Biochemist: The target is a DUF4375 domain-containing protein from Terriglobia, possibly just one domain of it: MDADSSRRTWQVLELSDADLLEAIQRILTERASGDPYGEDGAFAANIANLSPGLRAMAATHWLDISLALDSITWHFGNFGEPGLVAATEAGLRELGLHELAGCFAEARDLMIPLLSHCTEADGNPYDILNQSGLQERGKELDTRAEAIADLARDESLIYEAWIQYARQHPERVFDV

The starting minibinder is: MSKREEFKEEAKEILSDFGVDDEELLEEIVDLYAKFVDVSFFDSTVPFAKFLKKRTGNKRAASRLIRLFVRFLQ

Structure prediction before any mutation:
Amino acid sequence: MDADSSRRTWQVLELSDADLLEAIQRILTERASGDPYGEDGAFAANIANLSPGLRAMAATHWLDISLALDSITWHFGNFGEPGLVAATEAGLRELGLHELAGCFAEARDLMIPLLSHCTEADGNPYDILNQSGLQERGKELDTRAEAIADLARDESLIYEAWIQYARQHPERVFDV
Amino acid sequence: MSKREEFKEEAKEILSDFGVDDEELLEEIVDLYAKFVDVSFFDSTVPFAKFLKKRTGNKRAASRLIRLFVRFLQ
């Protein structure tokens, strides 16, 4: 394990960014199973057993989807399960994305109470914000998150953070 | 019924809920699903999300379709 382990760590550091991201995504697919849209806490419990880096990546992936499709406030309508929300903020901080983590925490504090008081089966976050008179606050957070995400050198600030983290801490990503 | 046909029927229902009646788009969505069914789960969701947002012009429809996609890749 000693020489073989050192060689595996070196091989990770030699990968291109694209190959490293693909390797990370493959491991996440194998180990972070479950429904991130589920409300029973099963996905959050499953990823809690992963290494710190994989756990951070498994959770923040879904925020990356939200930022690509919707917005940071809308995120909580899709991924509002408390365990996953907590894992996502912690994951952003583990990855060193502190400005985005702060914005995420503020958006959580706005959206979770509003969504948890919604009696409708399919509460639309934007409608709930409008009905509550909080649409301007929601827009401010969405704009701030978009501005932070636009600091990316390529398509995804979060994926760039995954790659950088994996090069700095391969033992926190690729452990069994 | 195959997983591909099940996905297609549910995707068509989602598009209809958002007033989208575009058989070419539906076939593109289903073909993309079939292309990604054996690819890394975490690798495929972002490209699929970006495609859906661009092609539907409706981010809520795209969000519902990516949720469907995630369920069928599990």
């Amino acid at each position: 394990m000693d020489a073989d382990s050192s060689r595996r760590t070196w091989q990770v550091l030699e990968l291109s960014d694209a190959d490293l991201l693909e390797a990370i995504q493959r491991i996440l697919t194998e180990r972070a199973s479950g429904d991130p849209y589920g409300e029973d806490g099963a996905f959050a419990a499953n990823i809690a057993n992963l290494s710190p880096g994989l756990r951070a990546m498994a959770a923040t992936h879904w925020l990356d989807i939200s930022l690509a499709l919707d917005s940071i406030t809308w995120h909580f309508g899709n991924f509002g399960e408390p365990g996953l929300v907590a894992a996502t903020e912690a994951g952003l901080r583990e990855l060193g994305l502190h400005e985005l983590a702060g914005c995420f925490a503020e958006a959580r504090d706005l959206m979770i109470p509003l969504l948890s008081h919604c009696t409708e089966a399919d509460g639309n976050p934007y409608d709930i914000l409008n009905q509550s008179g909080l649409q301007e606050r929601g827009k401010e957070l969405d704009t701030r998150a978009e501005a932070i995400a636009d600091l990316a050198r390529d398509e995804s600030l979060i994926y760039e953070a995954w790659i950088q983290y994996a090069r700095q801490h391969p033992e926190r990503v690729f452990d069994v | 019924m195959s997983k591909r046909e099940e996905f297609k029927e549910e995707a068509k229902e989602i598009l209809s809920d958002f007033g989208v009646d575009d058989e070419e788009l539906l076939e593109e969505i289903v073909d993309l699903y079939a292309k990604f069914v054996d690819v890394s789960f975490f690798d495929s969701t972002v490209p699929f999300a970006k495609f859906l947002k661009k092609r539907t012009g409706n981010k809520r429809a795209a969000s519902r379709l990516i949720r469907l996609f995630v369920r069928f890749l599990q």

Where do they meet?

Structural biologist: On a mostly helical surface of the target. Binder Phe42 sits among target Gln25, Leu28, Thr29, Ala32, His61 and Trp62, and the rest of the binder's third helix runs past target Ile65, Leu69 and Tyr159. Its fourth helix faces target Tyr37, Asp70, Trp74 and Asn78. Every structure and outcome here is computed, and none is measured.

Biochemist: How would p.Pro47Glu change the binder's engagement with the target?

Structural biologist: It is predicted to strengthen engagement, and this becomes the working design. Neither residue makes a steady target contact. Nearby, binder Thr45 trades a hydrogen bond to target His61 for packing against Trp62. Position 47 lies in the third helix, so removing proline may steady that helix, though this is an inference.

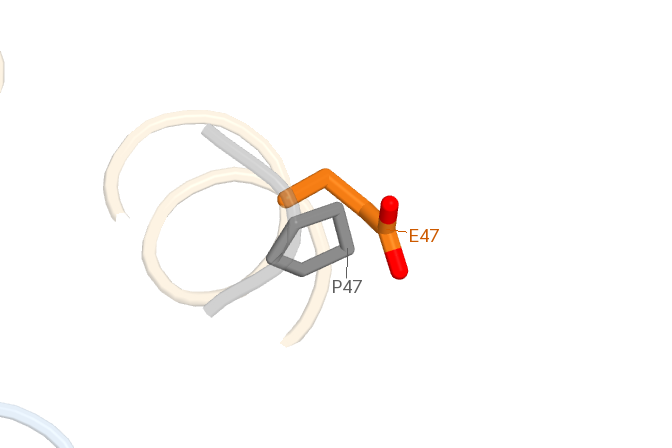
The p.Pro47Glu edit, with the old side chain gray and the new one orange; target residues, blue in close-ups, are too distant to appear here. The close-ups each come from a single predicted structure, whose polar contacts are dashed; the text follows the consensus of the predictions, so the two can differ.

Biochemist: Is p.Asp43Asn deleterious to binding?

Structural biologist: No, it is predicted to be neutral, and we keep Asp43. Both side chains rest against target Gln25 from the third helix, and binder Thr45 regains its bond to His61. The negative charge here seems dispensable.

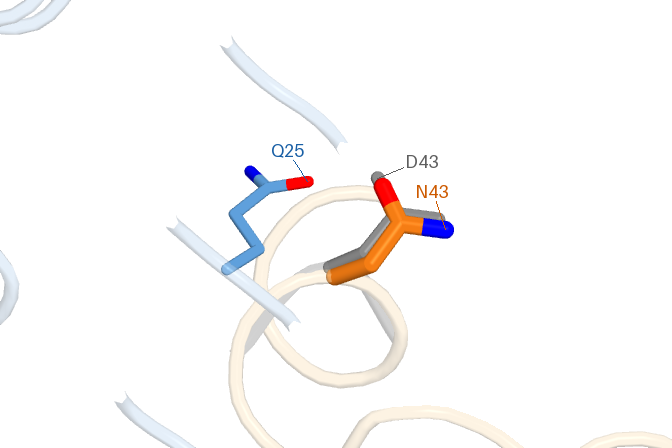
The p.Asp43Asn edit beside target Gln25.

Biochemist: Does the p.Lys53Met design bind more tightly or more loosely than the working design?

Structural biologist: More loosely, in the prediction, so Lys53 stays. From the third helix, lysine lies against target Ala68 and Leu69 and donates a hydrogen bond to the Ala68 backbone. Methionine keeps only the Leu69 contact. It cannot donate that bond, which may explain the loss, despite a salt bridge forming between binder Lys50 and target Glu155.

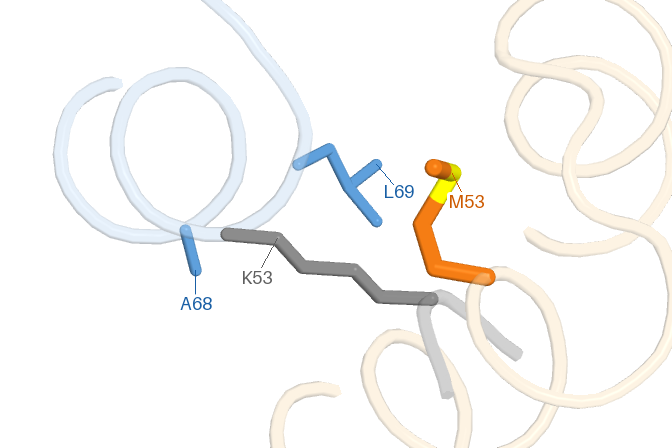
The p.Lys53Met edit near target Ala68 and Leu69.

Biochemist: If the binder carried p.Ala49Lys, would its binding get stronger?

Structural biologist: Yes, it is expected to, and the edit joins Glu47 in the working design. Alanine, in the third helix, touches only target Leu69. Lysine lays its hydrocarbon stem along Ile65, Ala68 and Leu69 and forms a salt bridge with Asp64. That fit apparently outweighs losses elsewhere, including binder Lys53's bond to Ala68.

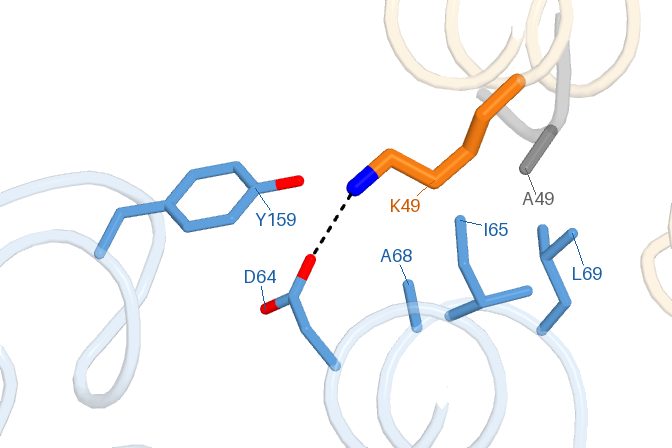
The p.Ala49Lys edit with target Asp64, Ile65, Ala68, Leu69 and Tyr159.

Biochemist: Does the p.Asp43Ile/p.Ile66Asn design bind less well than the working design?

Structural biologist: Yes, less well by prediction, and neither edit is kept. Asp43 by now only grazes the target, whereas isoleucine packs against its Gln25 and Arg26. In the fourth helix, Ile66 lightly touches target Tyr37, Ile65 and Leu69, while asparagine hydrogen-bonds to Tyr37 and rests on Leu69. This pair alone cannot tell us which edit is responsible.

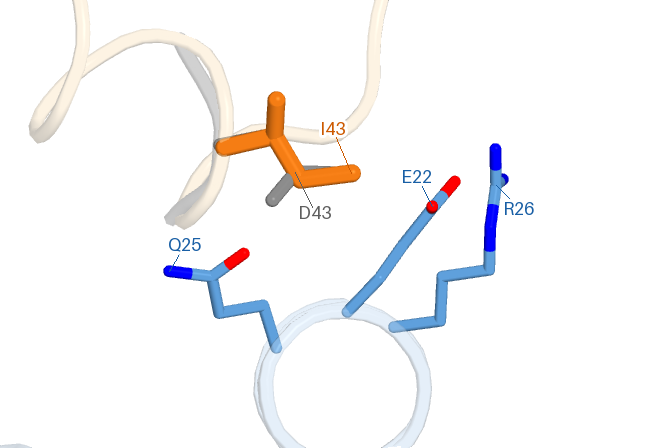
The p.Asp43Ile edit near target Glu22, Gln25 and Arg26.

Biochemist: What would p.Lys53Arg/p.Arg67Gln do to engagement?

Structural biologist: It weakens predicted engagement, so both edits are dropped. Arginine at 53 contacts target Leu69 just as lysine does. At 67, in the fourth helix, glutamine still leans on target Tyr37 but lacks arginine's hydrogen bond to Asn78. That bond is a plausible cost, though the effects are not separated.

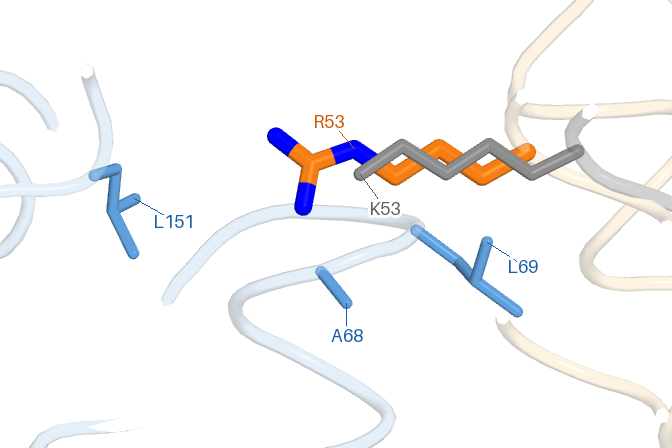
The p.Lys53Arg edit near target Ala68, Leu69 and Leu151.

Biochemist: Is p.Phe42Trp deleterious?

Structural biologist: Yes, severely so in the model, and Phe42 stays. Tryptophan keeps phenylalanine's neighbors in the pocket and also reaches the target's Phe43 and Ala58. But the backbone hydrogen bonds from binder positions 41 and 42 to target Thr29 disappear, while one forms to the Leu28 backbone. The larger ring probably shifts the start of the third helix out of place.

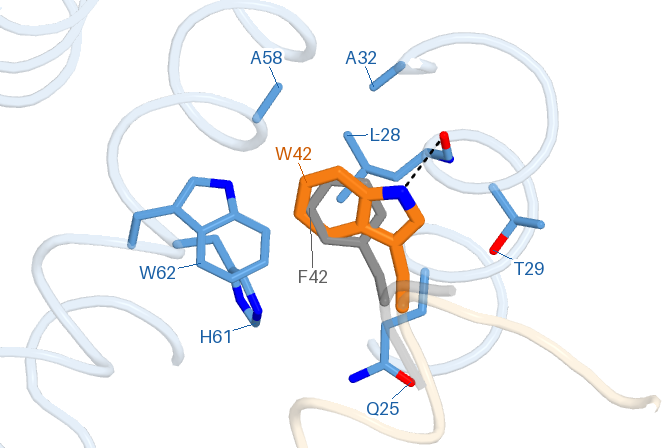
The p.Phe42Trp edit among target Gln25, Leu28, Thr29, Ala32, Ala58, His61 and Trp62.

Biochemist: With p.Ile66Asn alone, is binding tighter or looser?

Structural biologist: Predicted binding is much looser, so we retain Ile66. Asparagine again bonds to target Tyr37, and again binder Lys53 and Ala62 lose contact with target Leu69. A polar amide seems poorly suited to this hydrophobic spot, however lightly isoleucine touches it. The loss is smaller with Ile43 present, which suggests that edit offsets some of it.

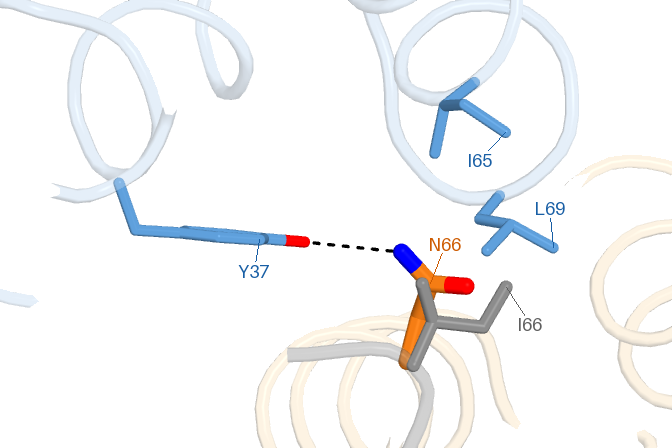
The p.Ile66Asn edit beside target Tyr37, Ile65 and Leu69.

Biochemist: Would p.Arg60Glu make binding stronger?

Structural biologist: No, it is predicted to weaken greatly, and the edit is rejected. Arg60, in the fourth helix, forms a salt bridge with target Asp70 and lies against Trp74. Glutamate loses the bridge and hardly reaches the ring. Placing a negative charge near Asp70 probably adds repulsion.

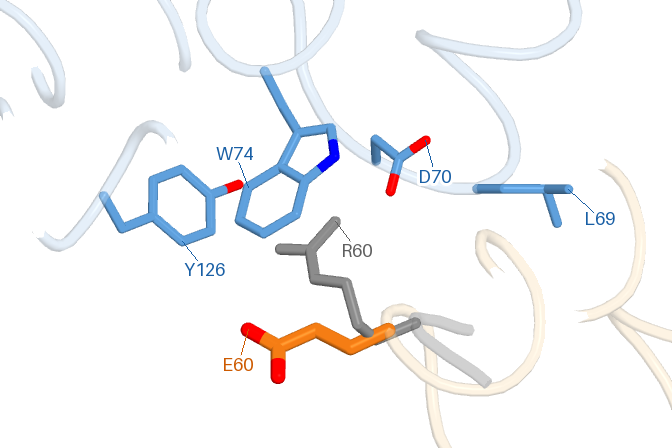
The p.Arg60Glu edit with target Leu69, Asp70, Trp74 and Tyr126.

Biochemist: Does p.Asp43Ser/p.Arg60His bind less well than the working design?

Structural biologist: Yes, its computed binding is poorer, and neither edit carries forward. Serine turns a faint contact into a hydrogen bond with target Gln25. Histidine hydrogen-bonds to target Asp70 but gives up both the salt bridge and the Trp74 contact. I suspect the shorter, mostly uncharged histidine, though the edits come together.

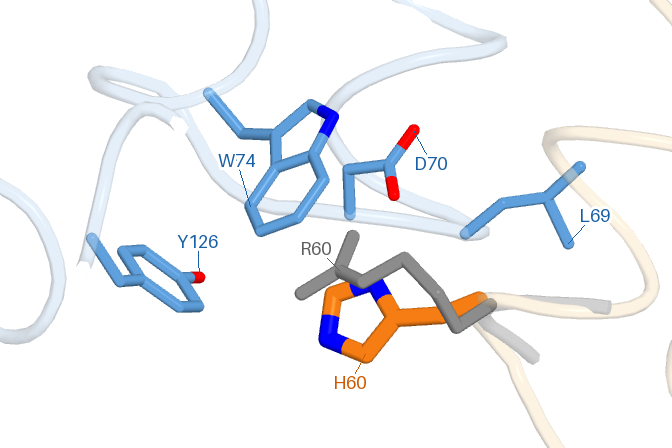
The p.Arg60His edit with target Leu69, Asp70, Trp74 and Tyr126.

Biochemist: How would p.Phe42Met change engagement?

Structural biologist: It weakens engagement in the prediction, so phenylalanine remains. Methionine touches target Leu28, Thr29 and His61, but loses Gln25, Ala32, Trp62 and the backbone bond to Thr29. A slim, flexible chain seems to underfill a pocket that tryptophan seems to crowd.

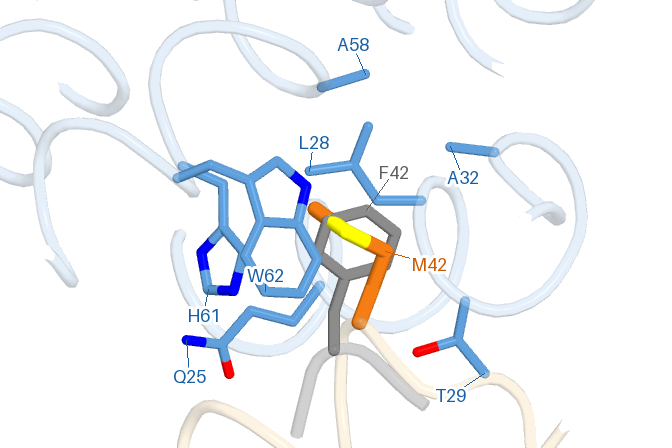
The p.Phe42Met edit among target Gln25, Leu28, Thr29, Ala32, Ala58, His61 and Trp62.

Biochemist: Is p.Lys53Arg/p.Gln74Asn deleterious to binding?

Structural biologist: Yes, it is modelled as deleterious, and we take neither edit. Arg53 again simply preserves the contact with target Leu69. At the binder's C-terminus, Gln74 rests on target Asp35, while the shorter asparagine only brushes Gly34 and Asp35. Lost reach may matter, but Arg53 is in both pairs that fare worse and cannot be cleared.

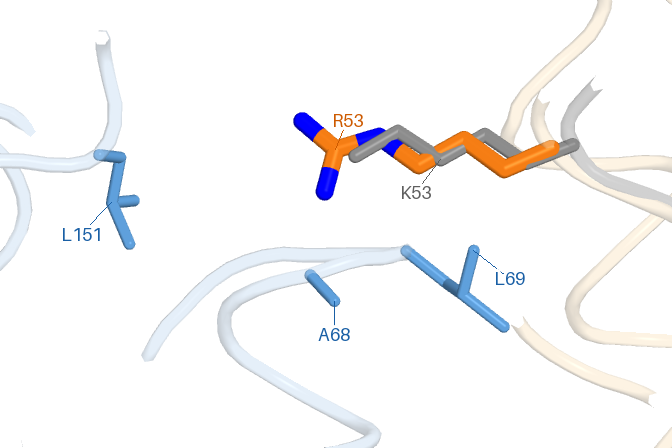
The p.Lys53Arg edit beside target Ala68, Leu69 and Leu151.

Biochemist: Does p.Phe42Thr/p.Arg60Asn bind more tightly or more loosely?

Structural biologist: Far more loosely, by prediction, and it is discarded. The binder has no reliable placement, so I cannot describe new contacts. The pair removes both the ring in the target's pocket and the charge facing target Asp70, and we cannot divide the blame.

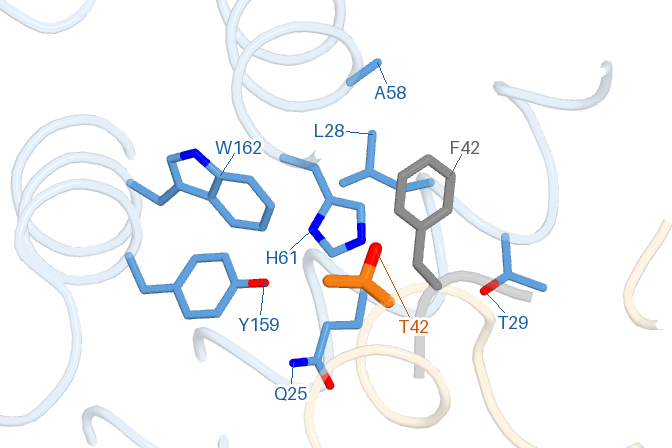
The p.Phe42Thr edit with target Gln25, Leu28, Thr29, Ala58, His61, Tyr159 and Trp162.

Biochemist: If the binder carried p.Arg67Ile, would binding get stronger?

Structural biologist: No, it is expected to weaken sharply, so Arg67 stays. Isoleucine still packs against target Tyr37 but cannot hydrogen-bond to Asn78, and binder Gln74 shifts from target Asp35 to Gly34. As the glutamine design also suggests, touching Tyr37 seems insufficient without arginine's long reach and polar tip.

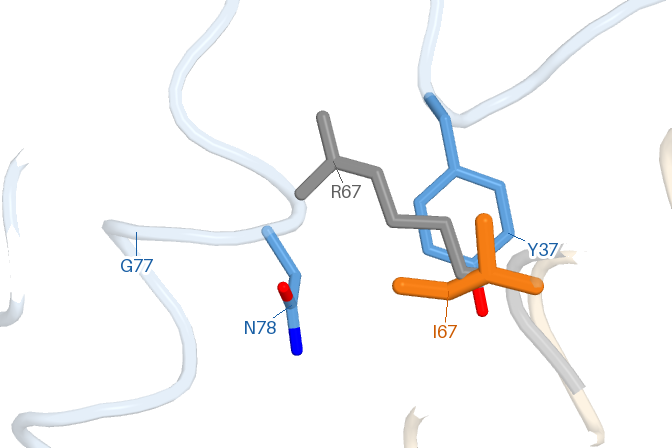
The p.Arg67Ile edit near target Tyr37, Gly77 and Asn78.

Biochemist: Does p.Arg60Ile bind less well than the working design?

Structural biologist: Yes, less well in the model, and we keep Arg60. Isoleucine holds the contact with target Trp74 but loses the Asp70 salt bridge, and a new bridge from binder Arg67 to target Asp122 does not make up for it. The loss is smaller than with glutamate, consistent with positive charge being preferred here and negative charge penalized.

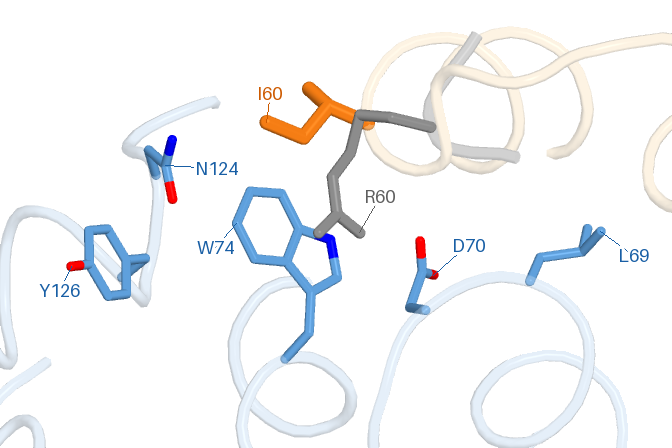
The p.Arg60Ile edit with target Leu69, Asp70, Trp74, Asn124 and Tyr126.

Biochemist: How would p.Ser40Pro/p.Asp43Ile change engagement?

Structural biologist: It is predicted to strengthen engagement, and both edits enter the working design. In the loop before the third helix, proline gives up serine's hydrogen bond to target Thr29 but packs against Thr29 and Arg26. Isoleucine replaces aspartate's glancing touch with packing on target Gln25 and Arg26. Nonpolar cover for these side chains may suit this edge, and proline may stiffen the loop, but neither edit is isolated here.

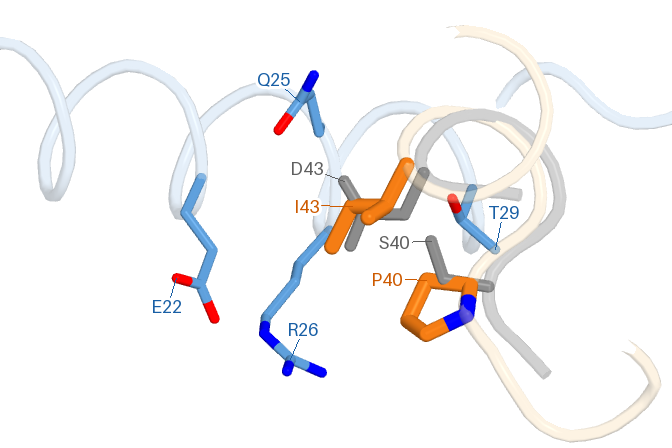
The p.Ser40Pro/p.Asp43Ile edits with target Glu22, Gln25, Arg26 and Thr29.

Biochemist: Which design is best overall?

Structural biologist: That one, carrying p.Ser40Pro/p.Asp43Ile/p.Pro47Glu/p.Ala49Lys. Its predicted binding is far better than the starting design's, and its interface is modelled with confidence. Its sequence is: MSKREEFKEEAKEILSDFGVDDEELLEEIVDLYAKFVDVPFFISTVEFKKFLKKRTGNKRAASRLIRLFVRFLQ

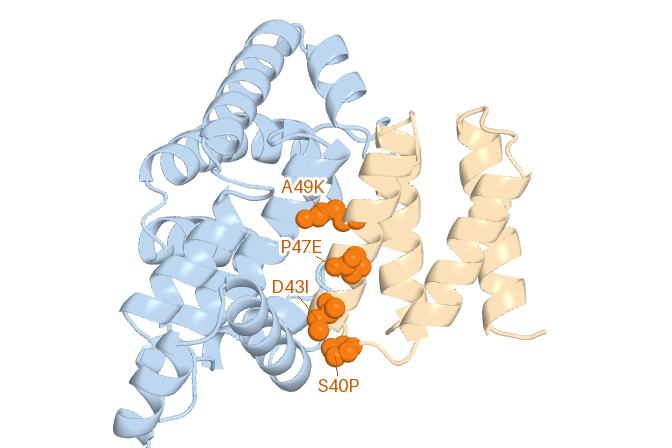
The final complex, with the target pale blue, the binder pale orange and side chains that differ from the start as orange spheres.

Biochemist: So what does this target want from a binder?

Structural biologist: The predictions favor phenylalanine at binder position 42, filling the pocket by target Leu28 and His61, with the backbone at 41 and 42 bonded to Thr29. They favor proline at 40 together with isoleucine at 43, against target Arg26, and glutamate over proline at 47. Position 49 suits lysine, which covers target Ile65, Ala68 and Leu69 and pairs with Asp64, while lysine fares best of the residues tried at 53.

On the fourth helix, they favor hydrophobic isoleucine at 66 and arginines at 60 and 67, against target Trp74 and Tyr37. The arginines' bonds to Asp70 and Asn78 are absent from the final model, so those explanations remain tentative. The predictions argue against a bulkier or slimmer residue at 42, an acidic or nonpolar one at 60, asparagine at 66, and isoleucine at 67.